# Nanobody replacements against a bacterial YdcH family protein

Target, a YdcH family protein: MPVPHDLLADLHVTADAFQALIDKDQTLHGLHKEYNAKDKEVLAAEKNGTNDAAVTRLRRERLLIKDKIERIIHPPK

Starting nanobody, numbered sequentially along its chain: QVQLQESGGGLVQAGGSLRLSCAASGSISNAYSVGWYRQAPGKEREFVAAIYLESITLYADSVKGRFTISRDNAKNTVYLQMNSLKPEDTAVYYCAVRLSASRSDYYWGQGTQVTVSS

All structures and outcomes here come from a structural model, so they are plausible predictions that no measurement has confirmed.

## Contacts with the target's helices

Trial 1 is I56S+R98K. The binder's I56, in CDR2, rests against A20 and L21 on a target helix, while R98, in CDR3, hydrogen-bonds to the backbone of target R71. The variant is expected to be a weaker binder, so the starting design remains the baseline. It docks differently, with S56 hydrogen-bonding to target K68 and K98 forming a salt bridge with target D67. Losing a hydrophobic contact may loosen the original pose, though either replacement could be responsible.

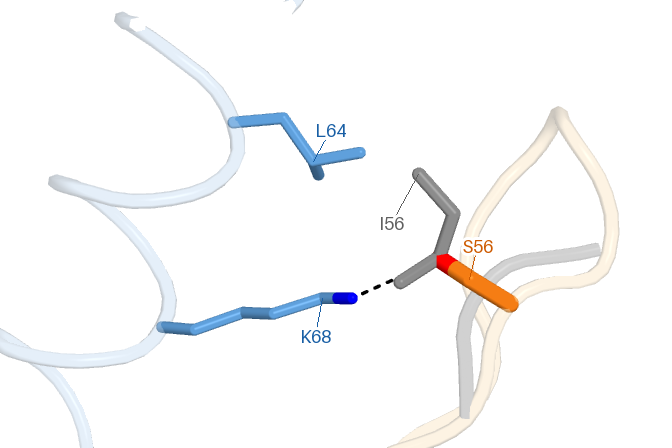
I56S near target L64 and K68, with the old binder laid onto the new pose, the old side chain gray, the new one orange and target residues blue. These views use one predicted model apiece and draw its polar contacts as dashes; only those that persist from model to model count as bonds in the text.

Trial 2 is Y32K+Y52E+L58Y. In CDR1, Y32 hydrogen-bonds to target D25 and touches I72. In CDR2, Y52 lies against target L21 and I73 and hydrogen-bonds to the I73 backbone, while L58 meets target V13 and A17. A much weaker binder is expected, and the baseline stays. The model cannot place this variant reliably, perhaps because two charged side chains replace rings that covered hydrophobic surface.

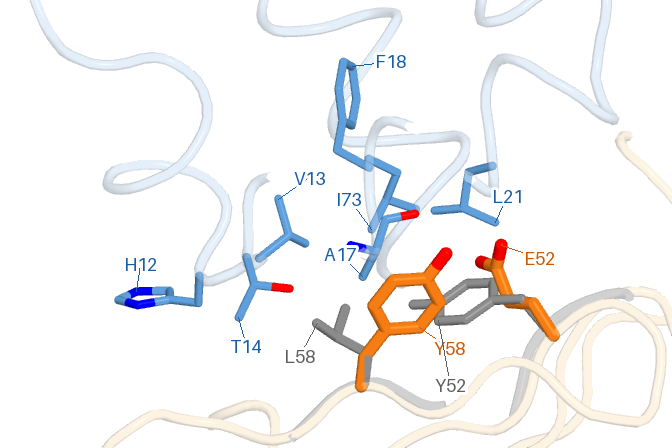
L58Y and Y52E near target V13, A17, L21 and I73, with the variant laid onto the earlier pose.

Trial 3, Y52G+Y106F, changes Y52 again, along with the CDR3 tyrosine that touches H74 and P75 in the target's tail. This too is expected to be a far weaker binder and is dropped. No dependable pose emerges. Phenylalanine keeps a ring at 106 whereas glycine removes the whole side chain at 52, making Y52G the likelier cause.

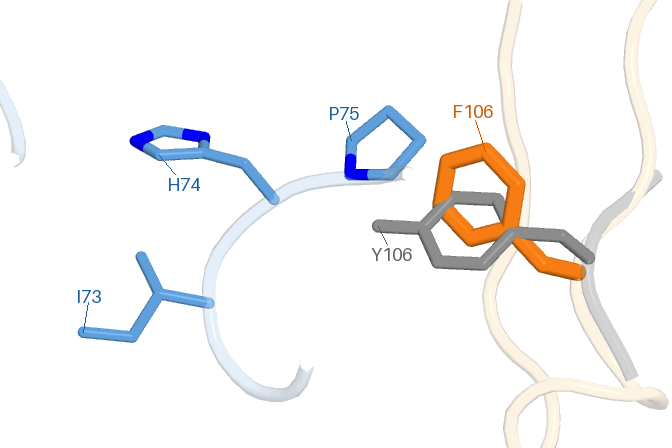
Y106F near target I73, H74 and P75, with the variant laid onto the earlier pose.

## CDR1 and CDR3 around target I72

Trial 4 is Y32F alone, removing the hydroxyl from the ring that contacts target D25 and I72. The result is expected to be a much stronger binder and becomes the baseline. F32 gives up the hydrogen bond but nestles against target D25, L28 and I72. Elsewhere, binder A101 reaches target T27, and binder Y106 gains a hydrogen bond to the backbone of target I72. A hydroxyl must shed water to enter an interface, and here a purely nonpolar ring probably settles more comfortably beside leucine and isoleucine.

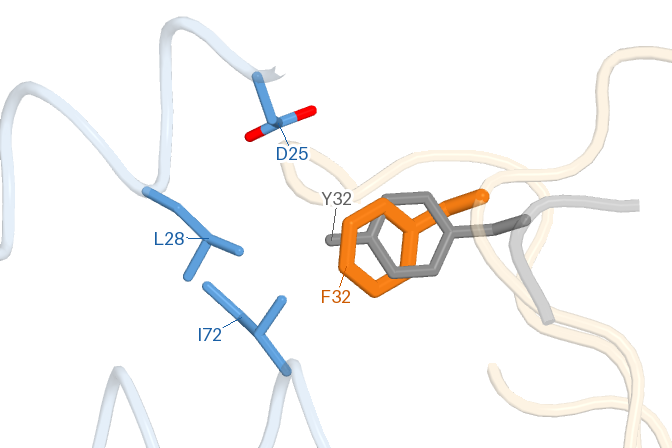
Y32F with target D25, L28 and I72.

Trial 5 is Y59L+Y106W. Y59, in CDR2, has no persistent target contact. Y106 now hydrogen-bonds to the backbone of target R71 and I72 and lies along H74, P75 and P76. The pair is expected to give a stronger binder, and both enter the baseline. L59 stays clear of the target, while W106 keeps the bond to target R71 and covers I73, H74 and P75. The broad indole plausibly suits this stretch, offering both a flat surface and a hydrogen-bond donor, but an indirect contribution from L59 cannot be excluded.

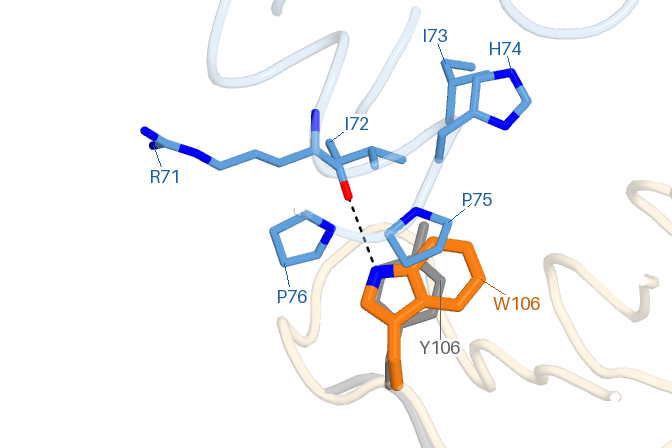
Y106W with target residues R71 through P76.

## CDR1 and the CDR2 loop near target K24

Trial 6 is S33I+L53Y. S33, in CDR1, makes no lasting contact, and L53, in CDR2, touches target L21 and K24. The variant is expected to be a weaker binder and is set aside. I33 reaches target I73, and Y53 lies against target K24 and D25, hydrogen-bonding to D25. Meanwhile binder F32 loses target D25 and L28, suggesting that the new contacts come at the expense of existing ones.

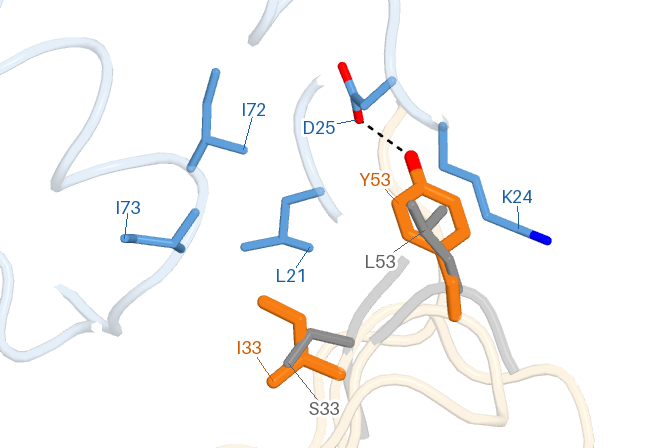
L53Y and S33I with target L21, K24, D25, I72 and I73.

In trial 7, S55Y+R98G, the CDR2 residue S55 starts out hydrogen-bonded to target K24, and R98 bonds to the backbone of target R71 and touches I72. The expectation is a far weaker binder, leaving the baseline unchanged. Y55 only grazes target K24, G98 holds no contact, and binder R45 loses its bond to the backbone of target P76. Both replacements remove a hydrogen bond, so either may account for the decline.

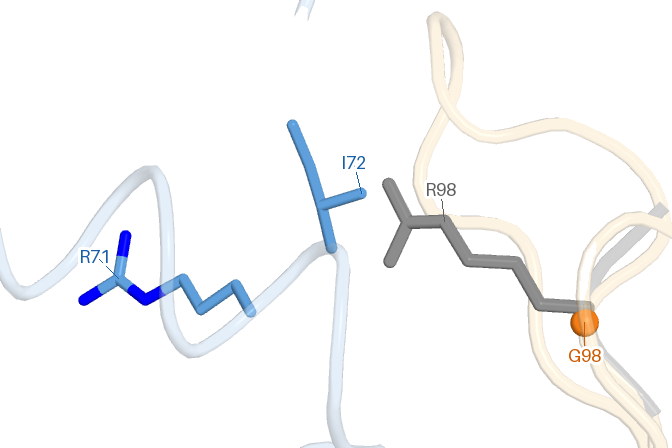
R98G with target R71 and I72.

Trial 8 takes S33I by itself, enlarging a residue with no regular target partner. It is expected to be a much weaker binder and is not kept. I33 again touches target I73, but the binder's framework residues Y37 and F47 both lose target H74, and binder I56 loses target L21. The branched side chain may act as a wedge that shifts the target away from other contacts.

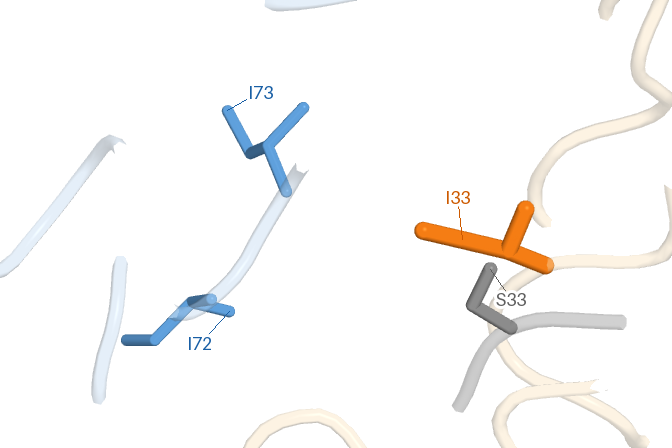
S33I with target I72 and I73.

Trial 9 isolates L53Y, replacing the leucine beside target L21 and K24. A weaker binder is expected, so the baseline holds. Y53 again hydrogen-bonds to target D25 but no longer touches L21, while binder F32 loses target D25 and binder A101 loses target T27. In this setting, the new bond apparently does not repay those losses. The effects of S33I and L53Y are not simply additive, since S33I suffers a larger predicted setback alone than in the pair.

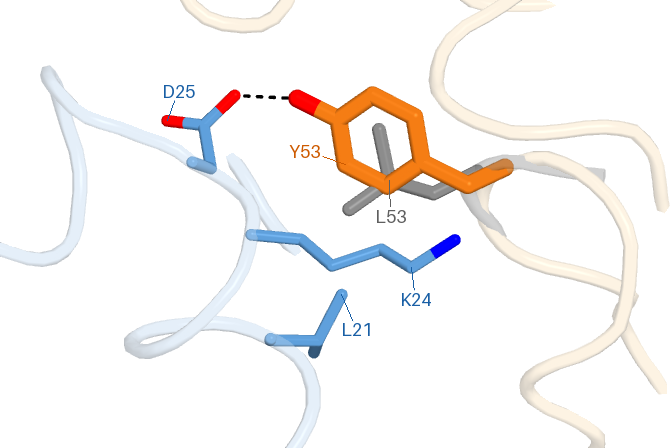
L53Y with target L21, K24 and D25.

## The aromatic contacts and their neighbors

Trial 10 is F32R+Y52L+A101N. F32 contacts target L21, D25, L28 and I72, Y52 bridges target L21 and I73, and A101, in CDR3, touches target T27. The variant is expected to be a far weaker binder and is discarded. Its placement is uncertain. Putting a charge on a largely hydrophobic patch and removing the ring at 52 are both plausible causes.

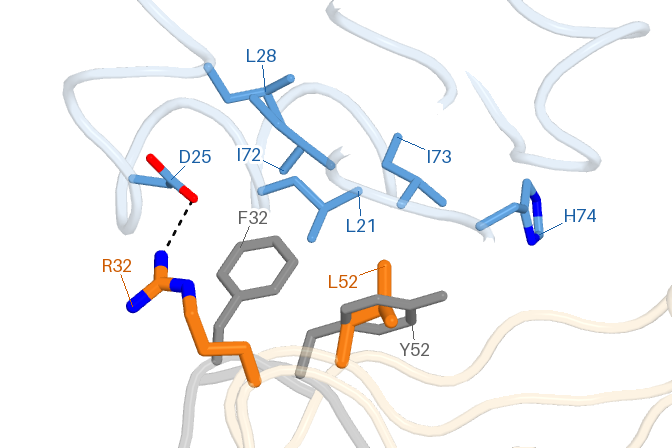
F32R and Y52L with target L21, D25, L28, I72 and I73.

Trial 11, W106V, shrinks the residue that bonds to the backbone of target R71 and covers I73, H74 and P75. This is expected to make a weaker binder, and W106 stays. V106 touches only target P75. The framework contacts also rearrange: binder R45 and W108 now touch target K77, but binder E44 loses its salt bridge to it and R45 its bond to target P76. A large side chain at 106 seems to help hold the tail in position.

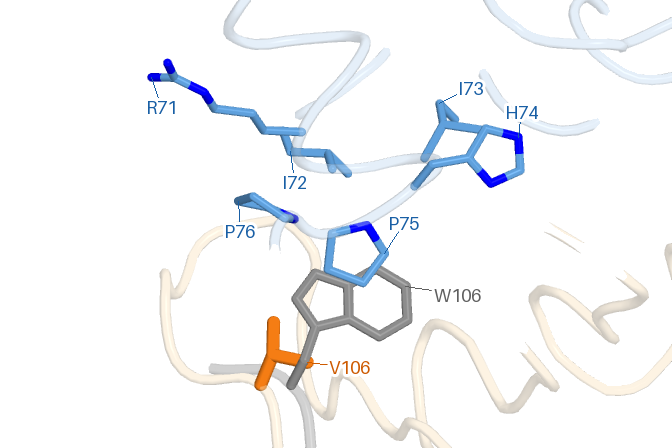
W106V with target residues R71 through P76.

Trial 12 is I56F+R98Y. I56 sits against target A17, A20 and L21, and R98 engages target R71 and I72. A much weaker binder is expected, and neither replacement is retained. The model finds no convincing arrangement. A rigid ring may fit poorly against the helix, or tyrosine may fail to reproduce arginine's flexible reach to the backbone.

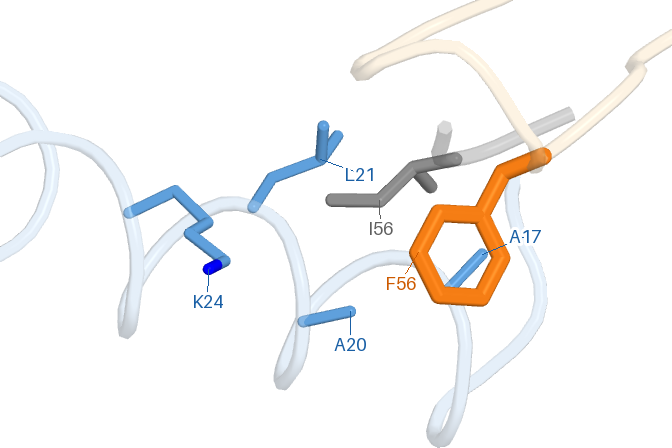
I56F with target A17, A20, L21 and K24.

## Position 52 and the surrounding loops

Trial 13 changes only Y52, which touches target L21 and I73 and bonds to the I73 backbone. Y52N is expected to be a far weaker binder, so the baseline stands. This single replacement leaves the model without a reliable pose. Asparagine can form hydrogen bonds, but probably lacks the length and nonpolar surface to span these target residues.

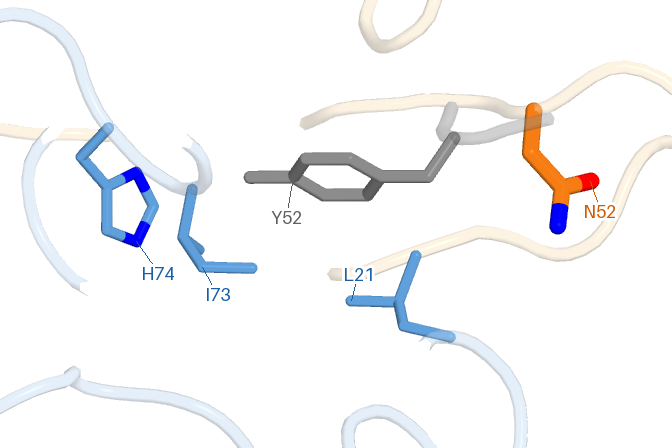
Y52N near target L21, I73 and H74, with the variant laid onto the earlier pose.

Trial 14, Y52R+R98P+W106I, alters three residues that hydrogen-bond to the target backbone, Y52 at I73 and the other two at R71. It is expected to be a much weaker binder and goes no further. The docking is unresolved. Proline and isoleucine cannot donate side-chain hydrogen bonds, and arginine brings charge to a hydrophobic site, so all three may contribute.

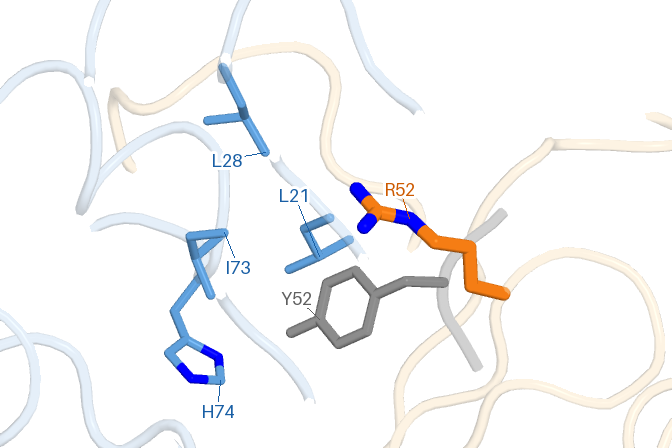
Y52R near target L21, L28, I73 and H74, with the variant laid onto the earlier pose.

Trial 15 is F32Y+Y52I+R98Q, involving the ring beside target L28 and I72, the tyrosine across target L21 and I73, and the arginine at target R71. Expected to be a far weaker binder, it leaves the baseline in place. Y32 regains its bond to target D25 but loses L21 and L28. I52 touches only target L21, Q98 merely brushes target R71 and I72, and binder W106 loses its bond to target R71. The grip on the backbone from R71 to I73 is largely gone, which probably adds to the cost of reversing Y32F.

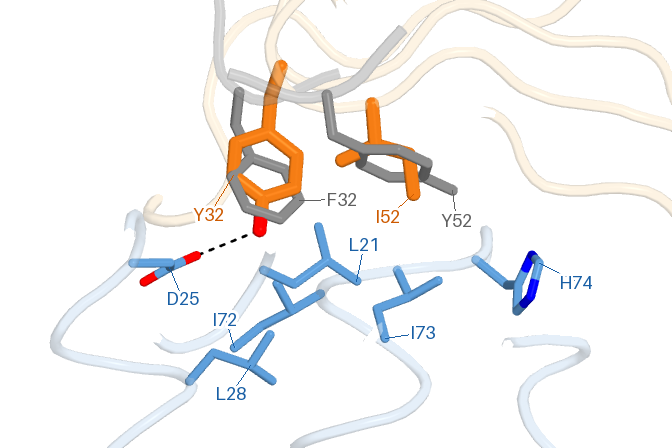
F32Y and Y52I with target L21, D25, L28, I72 and I73.

Trial 16 is S55Y+I56Y+R98Y. S55 bonds to target K24, I56 meets A17, A20 and L21 on the same helix, and R98 holds the backbone of target R71. Again a much weaker binder is expected, and the baseline is kept. No pose is well supported. Adjacent tyrosines may crowd the helix, though their effect cannot be separated from the loss of R98.

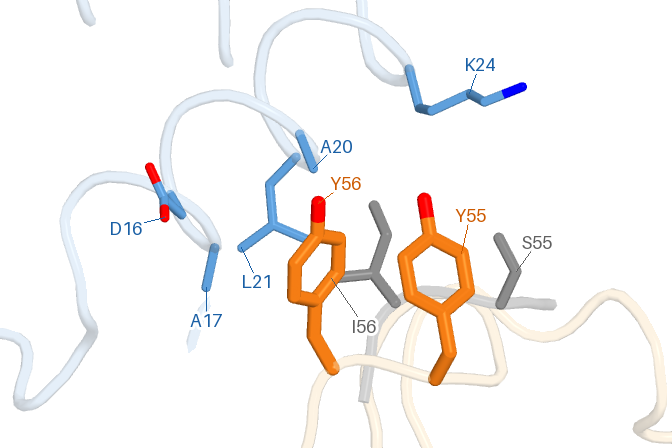
I56Y and S55Y with target A17, A20, L21 and K24.

Trial 17, Y52P+L58F, replaces the tyrosine at target L21 and I73 and the leucine touching target V13. The variant is expected to be a far weaker binder and is not carried forward. It moves to a different pose, with P52 at target K68 and F58 against target G30, L31 and E34. The move may reflect the loss of Y52 as an anchor for the original site.

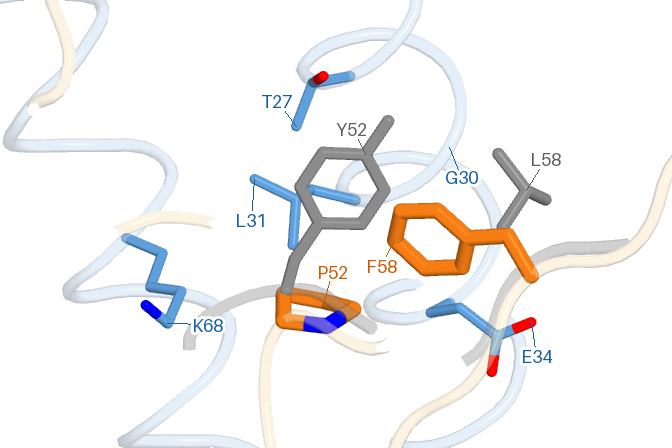
L58F and Y52P with target G30, L31, E34 and K68, the old binder laid onto the new pose.

Trial 18 is Y52W, putting a larger ring where tyrosine meets target L21 and I73. It is expected to be a weaker binder, and Y52 remains. W52 keeps both contacts and adds target V13 and A17, but the hydrogen bond to the I73 backbone disappears. The decline is milder than with asparagine, suggesting that aromatic bulk preserves the pose while tyrosine's hydroxyl adds something that extra surface cannot replace.

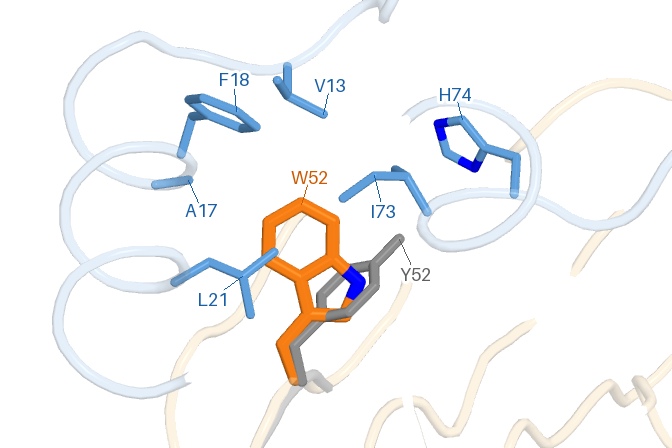
Y52W with target V13, A17, L21 and I73.

## CDR2 and the target's H12–T14 loop

Trial 19 is L53Y+T57L+L58N, all in CDR2. L53 touches target L21 and K24, T57 has no stable contact, and L58 touches target V13. The combination is expected to be a stronger binder and becomes the baseline. N58 hydrogen-bonds to the backbone of target H12 and T14 while contacting V13 and A17, and L57 just skims target T14 and A17. Y53 bonds to target D25 and this time keeps L21, although binder F32 loses target D25 and L28. Since L53Y alone is predicted to weaken binding, the gain appears to need one or both of its partners. An amide pairing with exposed loop backbone makes N58 an attractive explanation, but no variant isolates it.

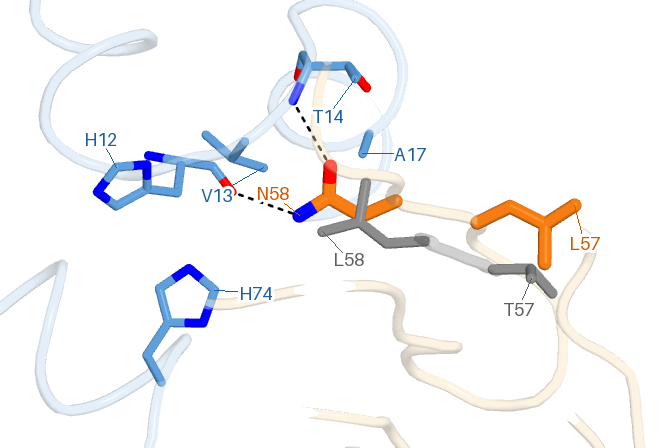
L58N and T57L with target H12, V13, T14 and A17.

## The assembled interface

The best design overall carries Y32F+L53Y+T57L+L58N+Y59L+Y106W. Its interface is modelled with confidence, and it is expected to be a much stronger binder than the starting nanobody.

Final sequence: QVQLQESGGGLVQAGGSLRLSCAASGSISNAFSVGWYRQAPGKEREFVAAIYYESILNLADSVKGRFTISRDNAKNTVYLQMNSLKPEDTAVYYCAVRLSASRSDWYWGQGTQVTVSS

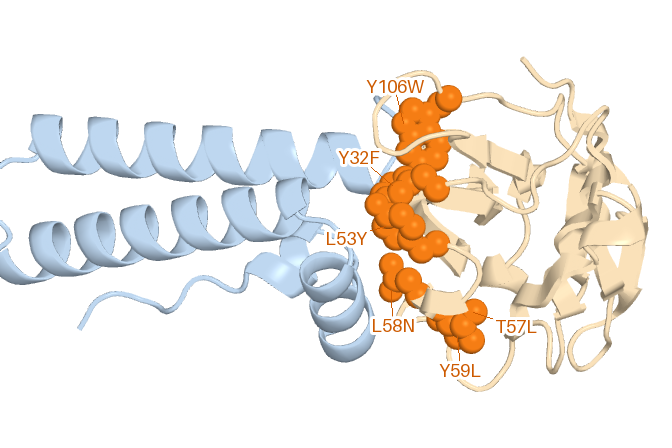
The whole final complex, with the target pale blue, the binder pale orange and side chains that differ from the start as orange spheres.

## What this target wants from a binder

The predictions favor hydrophobic cover for target L21, I72 and I73, combined with hydrogen bonds to the target's backbone. Binder position 52 does both best as tyrosine, and every variant that replaces it fares worse. Position 32 favors phenylalanine over tyrosine, and 106 favors a large ring such as tryptophan over valine. The binder's framework residues Y37, E44, R45, F47 and W108, never varied here, hold the target's tail from H74 to K77.

With less certainty, because they change only in combinations, the predictions support a compact hydrophobic I56 against the helix, a long hydrogen-bond donor in R98, and an amide at 58 facing the H12–T14 loop. Y53 is favored only in company with L57 and N58.

The predictions argue against isoleucine at 33 and small side chains at 52 or 106, and more tentatively against charges at 32 or 52 and bulky rings at 55 or 56. A new contact is worth little when it displaces those already holding the target.